The binder covered a mixed surface on peptide deformylase from the Bacteroidota/Chlorobiota group: a strand with two methionines, several acidic side chains, a glycine-rich loop and a helix near the C-terminus. All structures were modelled, and all effects on binding were computed from those models rather than measured.

Target sequence: MPVPEILQLGNPILRQKCAPVKSFGTECLNALVSDLRETLYDFKERNGFGRGIAAPQIGVTERIIFVHADQPLALLNPVITAHSRNLMTMWDDCFSFPNLLVKVKRHLSIEVRYQDVEGRKHTLRAEDGLSELLQHEIDHVNGILAIDRAIDSRHIIFRSEYEKWIKHSKFSAVSF

Starting design, a 68-residue minibinder with three helices: DEEEEKERKRLRKRFKKVARKIRKRLKDRNGTEEEKKDLSEVVKRAKDNDLTAEAIRDLLFYLEKKFF

The two are predicted to dock like this:
């Protein structure tokens, strides 16, 4: 099966608030989740990064996200039901603007309720990288992009520049 | 300052776990020399005792995004 094209920053579909999934256990839903999974894995293979994708990024305006941090997981109708008071800052990226990193503030931990492809309800507690990942992907189904959450315009940079200094032993964190 | 040091400690512990997981993954899938060097450079940088919690978090997320 050909891998769907990933919609890029500026495509208005990325700005839609997606509709809830109401039919579960269907071949159509399983095919959508498969498309998300294959798209994520293809992107990561070709570009060397990426742990999640949301349905609007492949033109599907439904509340479906797929992530693979430690384990693969499809989350349908995900809702953040609790979050830490503590925030963390980090450089975030996105398949829809792959050459950019955006420094954002995210909740250090969250609790997410969601449904699986069979419609069964689950609760997940996430912290650190998984917390950032899920906040990022859930934003997508609400038409919110990481660039919207930039600390300010000085915290949007090219990935290629970031990679020059993040690993180098003689540079500490760069102040912007 | 006590909250900063507590967070640094937590992040360093998590960093060690993630680095070990990546080493194992690279060994199991015969990772490239470039990938191994990349991991080694980040690990060396993370040993700097003067890093802020934010700097440690930046290195941790770099590893997670690149290798997972």
């Amino acid at each position: 099966m050909p891998v769907p094209e990933i919609l890029q920053l500026g495509n208005p579909i990325l700005r839609q608030k997606c509709a809830p999934v109401k039919s579960f256990g269907t071949e159509c839903l399983n095919a959508l989740v498969s498309d998300l999974r294959e798209t994520l894995y293809d992107f990561k293979e070709r570009n060397g990064f990426g742990r999640g994708i949301a349905a609007p990024q492949i033109g599907v305006t439904e509340r479906i996200i797929f992530v693979h941090a430690d384990q693969p997981l499809a989350l349908l109708n995900p809702v953040i039901t609790a979050h830490s008071r503590n925030l963390m800052t980090m450089w975030d990226d996105c398949f829809s603007f792959p050459n950019l990193l955006v420094k954002v503030k995210r909740h250090l931990s969250i609790e997410v309720r969601y449904q699986d492809v069979e419609g069964r309800k689950h609760t997940l507690r996430a912290e650190d990288g998984l917390s950032e990942l899920l906040q990022h992907e859930i934003d997508h189904v609400n038409g919110i992009l990481a660039i919207d959450r930039a600390i300010d315009s000085r915290h949007i940079i090219f990935r290629s520049e970031y990679e020059k200094w993040i690993k180098h032993s003689k540079f500490s964190a760069v102040s912007f | 300052d006590e909250e900063e040091e507590k967070e640094r400690k937590r992040l360093r512990k998590r960093f060690k776990k993630v680095a070990r997981k990546i080493r194992k993954r690279l060994k199991d899938r015969n990772g490239t020399e470039e990938e191994k060097k990349d991991l080694s450079e980040v690990v060396k940088r993370a040993k700097d005792n003067d890093l802020t919690a934010e700097a440690i978090r930046d290195l941790l997320f770099y590893l997670e995004k690149k290798f997972f």

Mutations always refer to the binder, and each variant was built on and compared with the best design so far.

## Variant 1

Lys21→Gly/Glu64→Asp/Lys65→Val changed three salt-bridging residues. Lys21, in helix 1, had paired with target Asp70, while in helix 3 Glu64 had paired with target Arg51 and Lys65 with Asp92 and Asp93. Modelled in complex, the variant was seemingly a weaker binder. Asp64 kept its bridge, but Gly21 made no steady contact and Val65 only grazed the surface, so lost charge pairing was the likely cost.

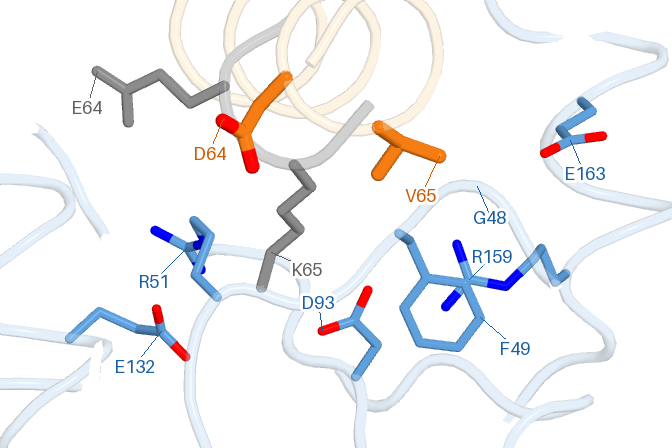
Lys65→Val/Glu64→Asp near target Arg51 and Asp93, with old side chains gray, new ones orange and target residues blue. Throughout, dashed lines are the polar contacts of just the one model drawn; a bond that most other predictions lack is treated as absent in the text.

## Variant 2

Before Glu7→Ile/Arg57→Glu/Tyr62→Ser, Glu7 sat near the like-charged target Asp128, Arg57 lay against target Met88, and Tyr62 against target Tyr162, Ile166 and Lys167. Following the mutations, predicted binding was severely impaired. No reliable pose emerged, possibly because two large packing side chains went at once.

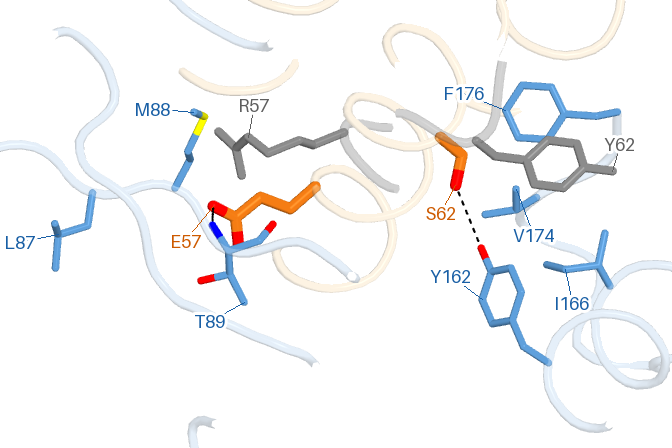
Tyr62→Ser/Arg57→Glu with target Met88, Tyr162 and Ile166.

## Variant 3

Asp58→Asn/Lys66→Arg/Phe68→Leu altered helix 3 and the tail. Asp58 had bridged to target Lys103, Lys66 sat near target Lys167, and the Phe68 backbone hydrogen-bonded to target Lys44. This variant was predicted to bind more avidly, and it became the best design so far. Asn58 hydrogen-bonded to the target's Trp91 backbone, Arg66 lay lightly against target Lys44 and Gly48, and Leu68 kept the backbone bond. An amide suited to the strand edge and less repulsion from Lys167 could both have helped.

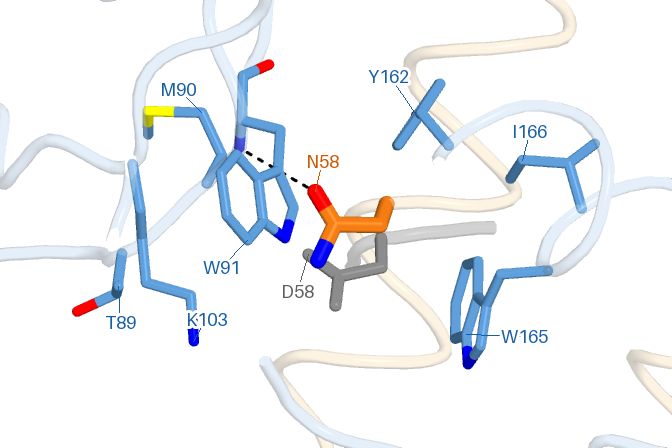
Asp58→Asn with target Met90, Trp91 and Lys103.

## Variant 4

In Arg14→Ala/Glu64→Asp/Leu68→Ala, the old residues had held target Asp128, Arg51 and Lys44, respectively. Predicted affinity declined steeply. Ala68 kept the backbone bond and packed against Arg51, but Ala14 lost contact and the shorter Asp64 hardly reached Arg51. Losing two salt bridges probably explained the drop.

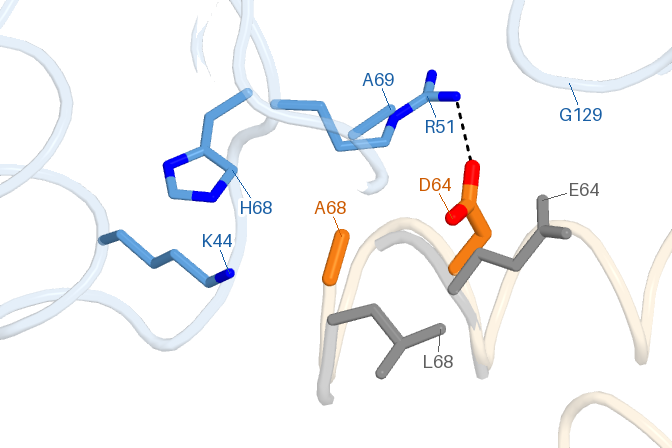
Leu68→Ala/Glu64→Asp with target Lys44 and Arg51.

## Variant 5

Glu64→Leu/Lys65→Arg replaced the partners of target Arg51 and of target Asp92 and Asp93. In the model, the pair seemed to hurt binding. Leu64 only brushed Arg51. Arg65 bridged to Asp93 and bonded to the target's Trp91 backbone, while binder Asn58 lost its own bond there. The new contact apparently did not repay those given up.

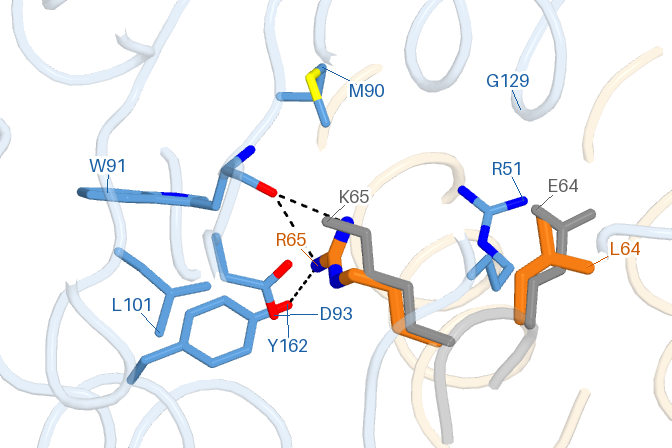
Lys65→Arg/Glu64→Leu with target Arg51, Trp91 and Asp93.

## Variant 6

Ala55→Met/Glu64→Leu/Lys65→Arg repeated that pair and enlarged a helix 3 alanine that had no steady contact. Predicted binding deteriorated. Met55 just reached target Trp165 and Phe176. Arg65 bridged to target Asp92, Asp93 and Glu132, but also sat near the positive Arg51, which Leu64 could not neutralize. That imbalance may have outweighed the extra bridge.

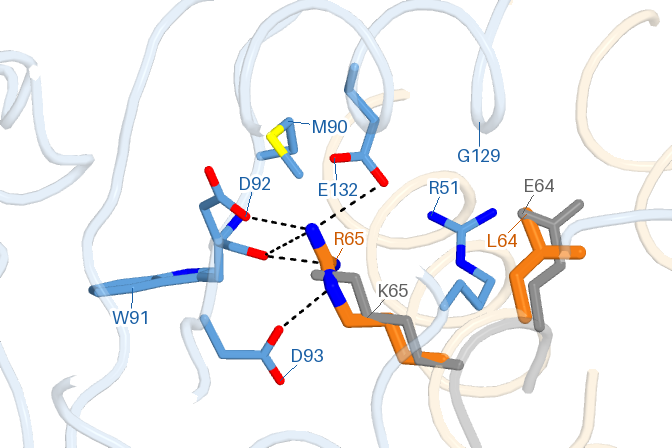
Lys65→Arg/Glu64→Leu with target Arg51, Asp92, Asp93 and Glu132.

## Variant 7

Arg12→Glu/Lys65→Arg changed a helix 1 residue with no steady contact, along with the lysine paired with target Asp92 and Asp93. The modelled variant looked a much weaker binder. Glu12 stayed off the interface, Arg65 kept only the Asp93 bridge and approached target Arg51, and binder Asp38 lost its bridge to target Lys167. Even with Glu64 present, arginine seemed a poorer fit than lysine.

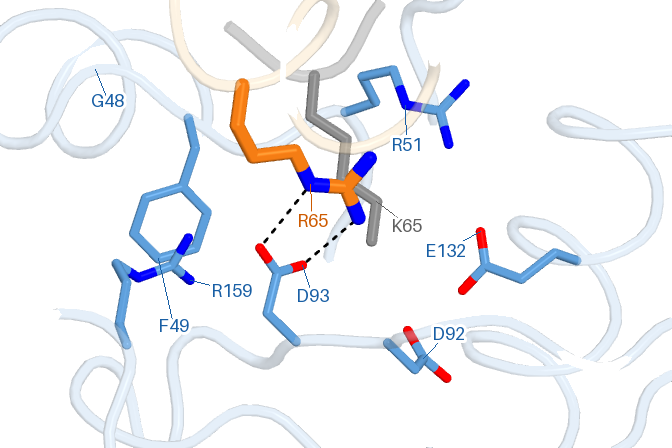
Lys65→Arg with target Arg51, Asp92 and Asp93.

## Variant 8

Ala55→Leu/Glu64→Leu/Lys65→Glu took the non-contacting alanine, the partner of target Arg51 and the partner of target Asp92 and Asp93. Afterwards, the complex showed badly impaired binding in the prediction. Leu55 packed against target Trp165 and Leu64 against Arg51. Glu65 bridged to Arg51 but put a negative charge beside Asp93, which probably cost more than the packing returned.

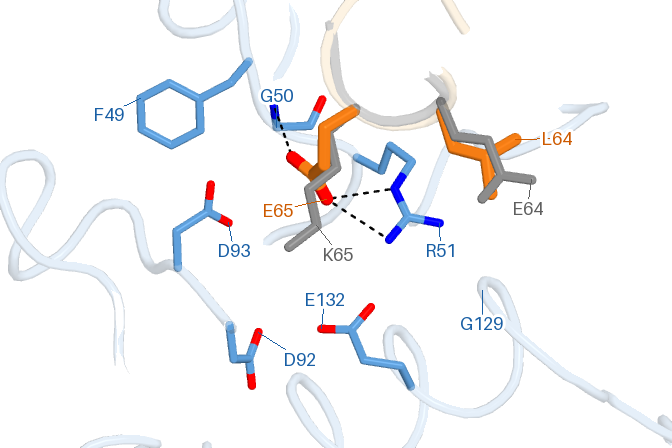
Lys65→Glu/Glu64→Leu with target Gly50, Arg51 and Asp93.

## Variant 9

Arg12→Glu/Glu41→Ala/Arg45→Asn combined the non-contacting position 12 with two in helix 2. Glu41 had grazed target Lys167, and Arg45 had hydrogen-bonded to the backbone of target Trp165, Ile166, His168 and Phe171. The variant was expected to bind more tightly and was carried forward.

Ala41 packed against Lys167. Asn45 kept the Trp165 and Ile166 bonds and added one to target Ser172, while binder Asn49 reached the target's Ser169 backbone. Smaller side chains may have let helix 2 settle closer. Glu12 again had no steady contact, and its presence here pointed to Arg65 as the likelier problem in variant 7.

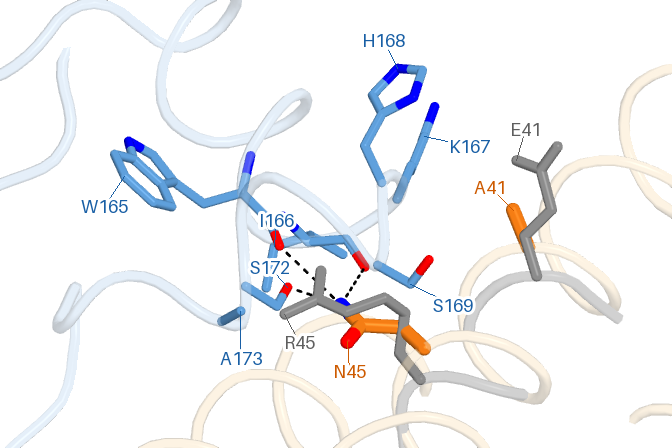
Arg45→Asn/Glu41→Ala with target Trp165, Ile166, Lys167 and Ser172.

## Variant 10

Asp38→Tyr/Arg57→Gln replaced the helix 2 partner of target Lys167 and the arginine lying across target Met88 and Met90. Predicted affinity fell sharply, and the binder could not be placed reliably. Tyrosine cannot form a salt bridge and glutamine offers less packing length than arginine, so either could have been responsible.

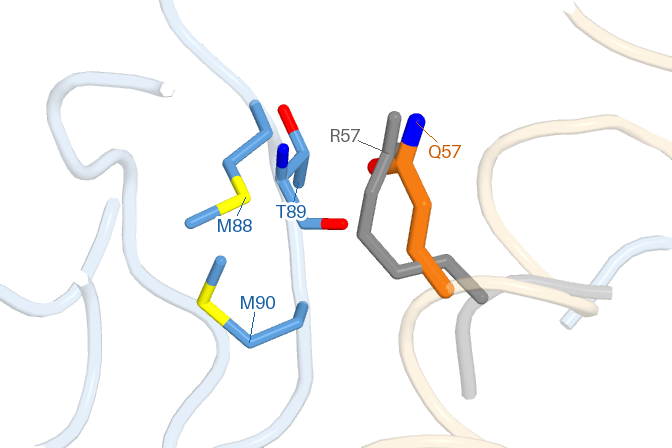
Arg57→Gln, laid onto the earlier design's pose, with target Met88, Thr89 and Met90.

## Variant 11

In Arg14→Lys/Ile56→Val, Arg14 had packed and paired with target Asp128, whereas Ile56 in helix 3 had no steady contact. The mutations seemed to help predicted binding, and both were kept. Lys14 bridged to target Glu127 as well as Asp128, a plausible source of the gain. Val56 stayed off the interface, though an indirect effect could not be excluded.

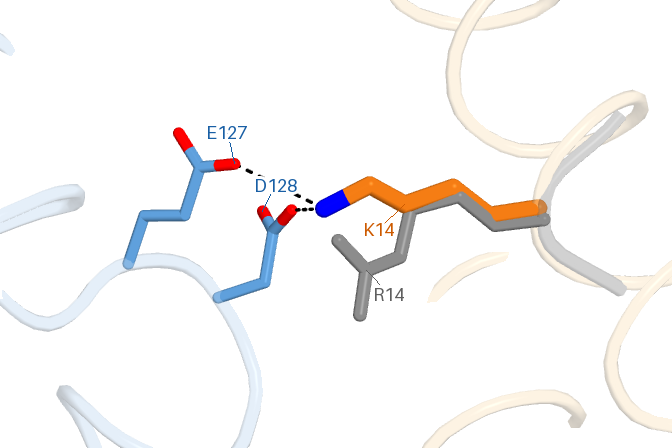
Arg14→Lys with target Glu127 and Asp128.

## Variant 12

Leu51→Lys/Tyr62→Met changed a loop residue that skimmed target Ser172 and the ring resting on target Tyr162 and Ile166. Computed binding deteriorated greatly. Lys51 had no steady contact, Met62 held only Ile166, and binder residues 41, 45 and 58 each lost a contact with the same target helix. A flexible chain may have supported that face less well than a ring.

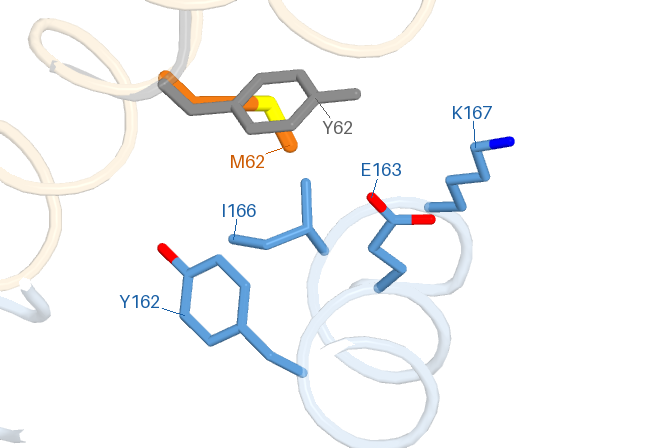
Tyr62→Met with target Tyr162 and Ile166.

## Variant 13

Leu59→Ile/Tyr62→Phe altered two residues packed against target Ile166, with Tyr62 also touching target Tyr162. In the modelled complex, this was apparently a weaker binder. Both kept the Ile166 contact, but Phe62 traded Tyr162 for target Glu163, and binder Asn58 left target Trp165 while gaining a bond to Tyr162. The missing hydroxyl or isoleucine's branching may have disturbed a close fit.

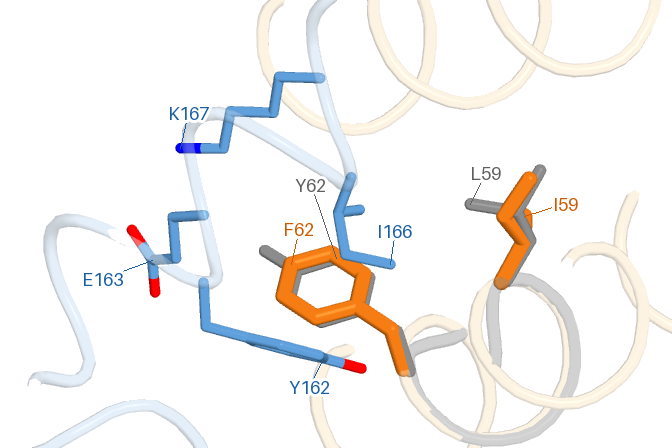
Tyr62→Phe/Leu59→Ile with target Tyr162, Glu163 and Ile166.

## Variant 14

Before Arg10→Glu/Ala41→Ser/Lys65→Asn, Arg10 bridged to target Asp128, Ala41 touched target Lys167, and Lys65 by now paired with target Asp92, Asp93 and Glu132. With these changes, the complex showed poorer predicted binding. Ser41 kept its contact and Asn65 hydrogen-bonded to target Gly50 and Asp93, but Glu10 lost touch. Binder Arg57 left target Met90 and paired with Asp128. Removing two positive charges from acidic surroundings was the probable cause.

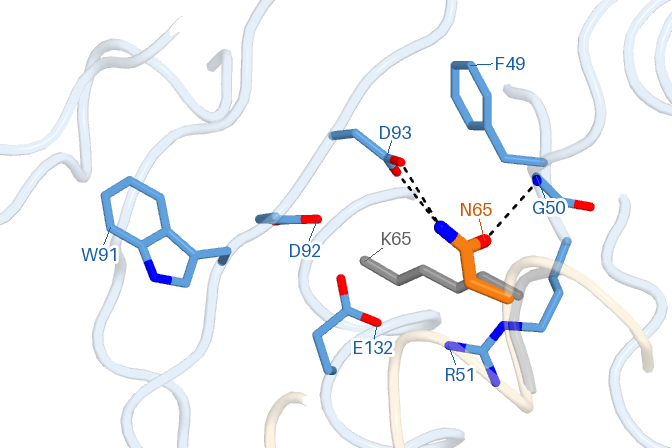
Lys65→Asn with target Gly50, Asp92, Asp93 and Glu132.

## Variant 15

Lys14→Phe/Lys21→Val replaced the helix 1 partners of target Glu127 and Asp128 and of target Asp70. The variant was predicted to bind far less avidly. It had no dependable pose, presumably because hydrophobic side chains offered those carboxylates nothing.

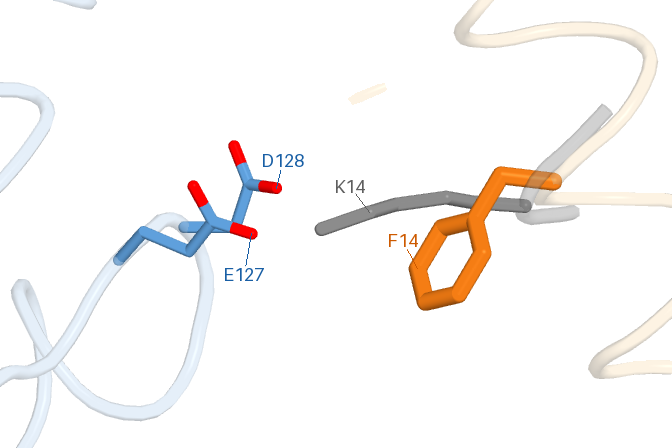
Lys14→Phe, laid onto the earlier design's pose, with target Glu127 and Asp128.

## Variant 16

Arg10→Leu/Phe61→Tyr/Glu64→Tyr changed the partners of target Asp128 and Arg51, plus the ring seated among target Met88, Met90, Asp128, Gly129 and Glu132. Modelled affinity declined substantially. Leu10 lost contact, Tyr61 kept all its neighbours except Glu132, and Tyr64 packed against Arg51 and Gly129. Packing again appeared a poor substitute for salt bridges, though the added hydroxyl at 61 could have contributed.

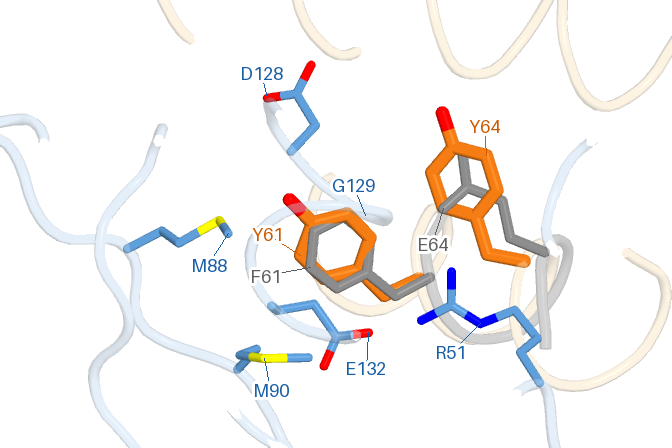
Phe61→Tyr/Glu64→Tyr with target Arg51, Met88, Met90 and Gly129.

## Variant 17

In Val42→Leu/Arg57→Gln/Leu68→Ile, Val42 had brushed target Ile166, Arg57 had covered target Met88 and Met90, and the Leu68 backbone had bonded to target Lys44. The set seemed to hurt predicted binding badly, leaving no trustworthy pose. The same had happened with both earlier Arg57 replacements, which implicated that position, although it was never mutated alone.

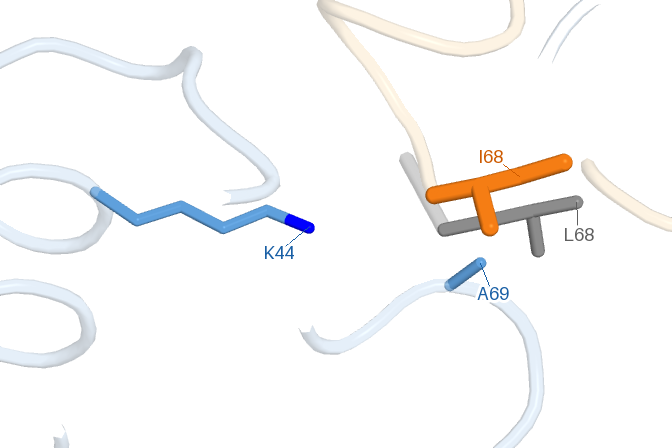
Leu68→Ile with target Lys44 and Ala69.

## Variant 18

Lys14→Asp/Glu64→Gln/Phe67→Leu replaced the partner of target Glu127 and Asp128, the partner of target Arg51, and a ring lightly touching target Lys44. Predicted binding deteriorated severely. Asp14 faced the like-charged Asp128, and neither Gln64 nor Leu67 held a steady contact. Charge mismatch probably dominated, despite a new bridge from binder Arg66 to target Glu163.

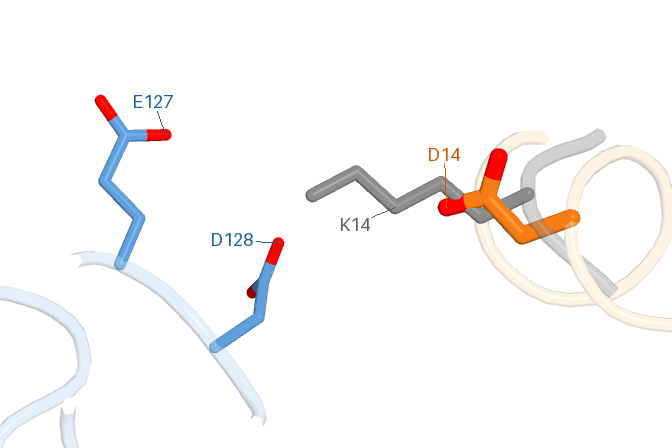
Lys14→Asp with target Glu127 and Asp128.

## The best design and what the target wanted

Variant 11 was the overall best, with a confidently modelled interface and far better predicted binding than the start. It carried Arg12→Glu/Arg14→Lys/Glu41→Ala/Arg45→Asn/Ile56→Val/Asp58→Asn/Lys66→Arg/Phe68→Leu.

Its sequence: DEEEEKERKRLEKKFKKVARKIRKRLKDRNGTEEEKKDLSAVVKNAKDNDLTAEAVRNLLFYLEKRFL

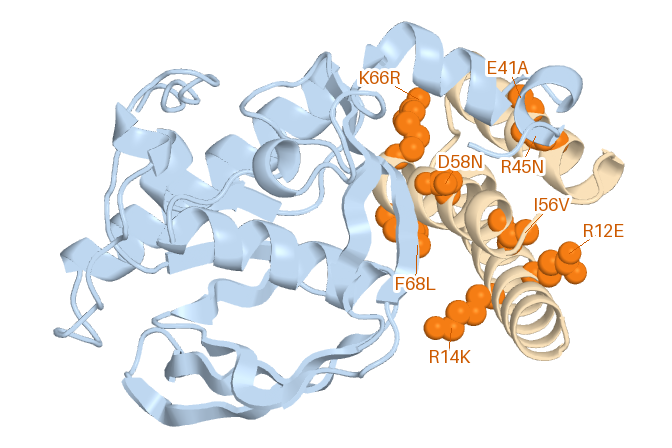
The whole final complex, with the target pale blue, the binder pale orange and side chains that differ from the start as orange spheres.

Since mutations always came in groups, the preferences at single positions were inferences. The predictions favored a packing core on binder helix 3, with long Arg57 and aromatic Phe61 over target Met88 and Met90, and Leu59 and Tyr62 against target Ile166. They also favored small or amide side chains close to the target: Ala41 against Lys167, Asn45 at the end of its helix, and Asn58 at the Trp91 backbone.

Around that core, they favored matched charges. Binder Arg10 and Lys14 served the target's Glu127 and Asp128 patch, Lys21 met Asp70, Asp38 met Lys167, and Glu64 met Arg51. Position 65 did best as lysine among target Asp92, Asp93 and Glu132, and even variants with arginine there fared worse. The changes to avoid, by these predictions, were shortening Arg57, replacing Tyr62 or Glu64, and putting acidic or hydrophobic residues where the binder's positive charges met the target's carboxylates.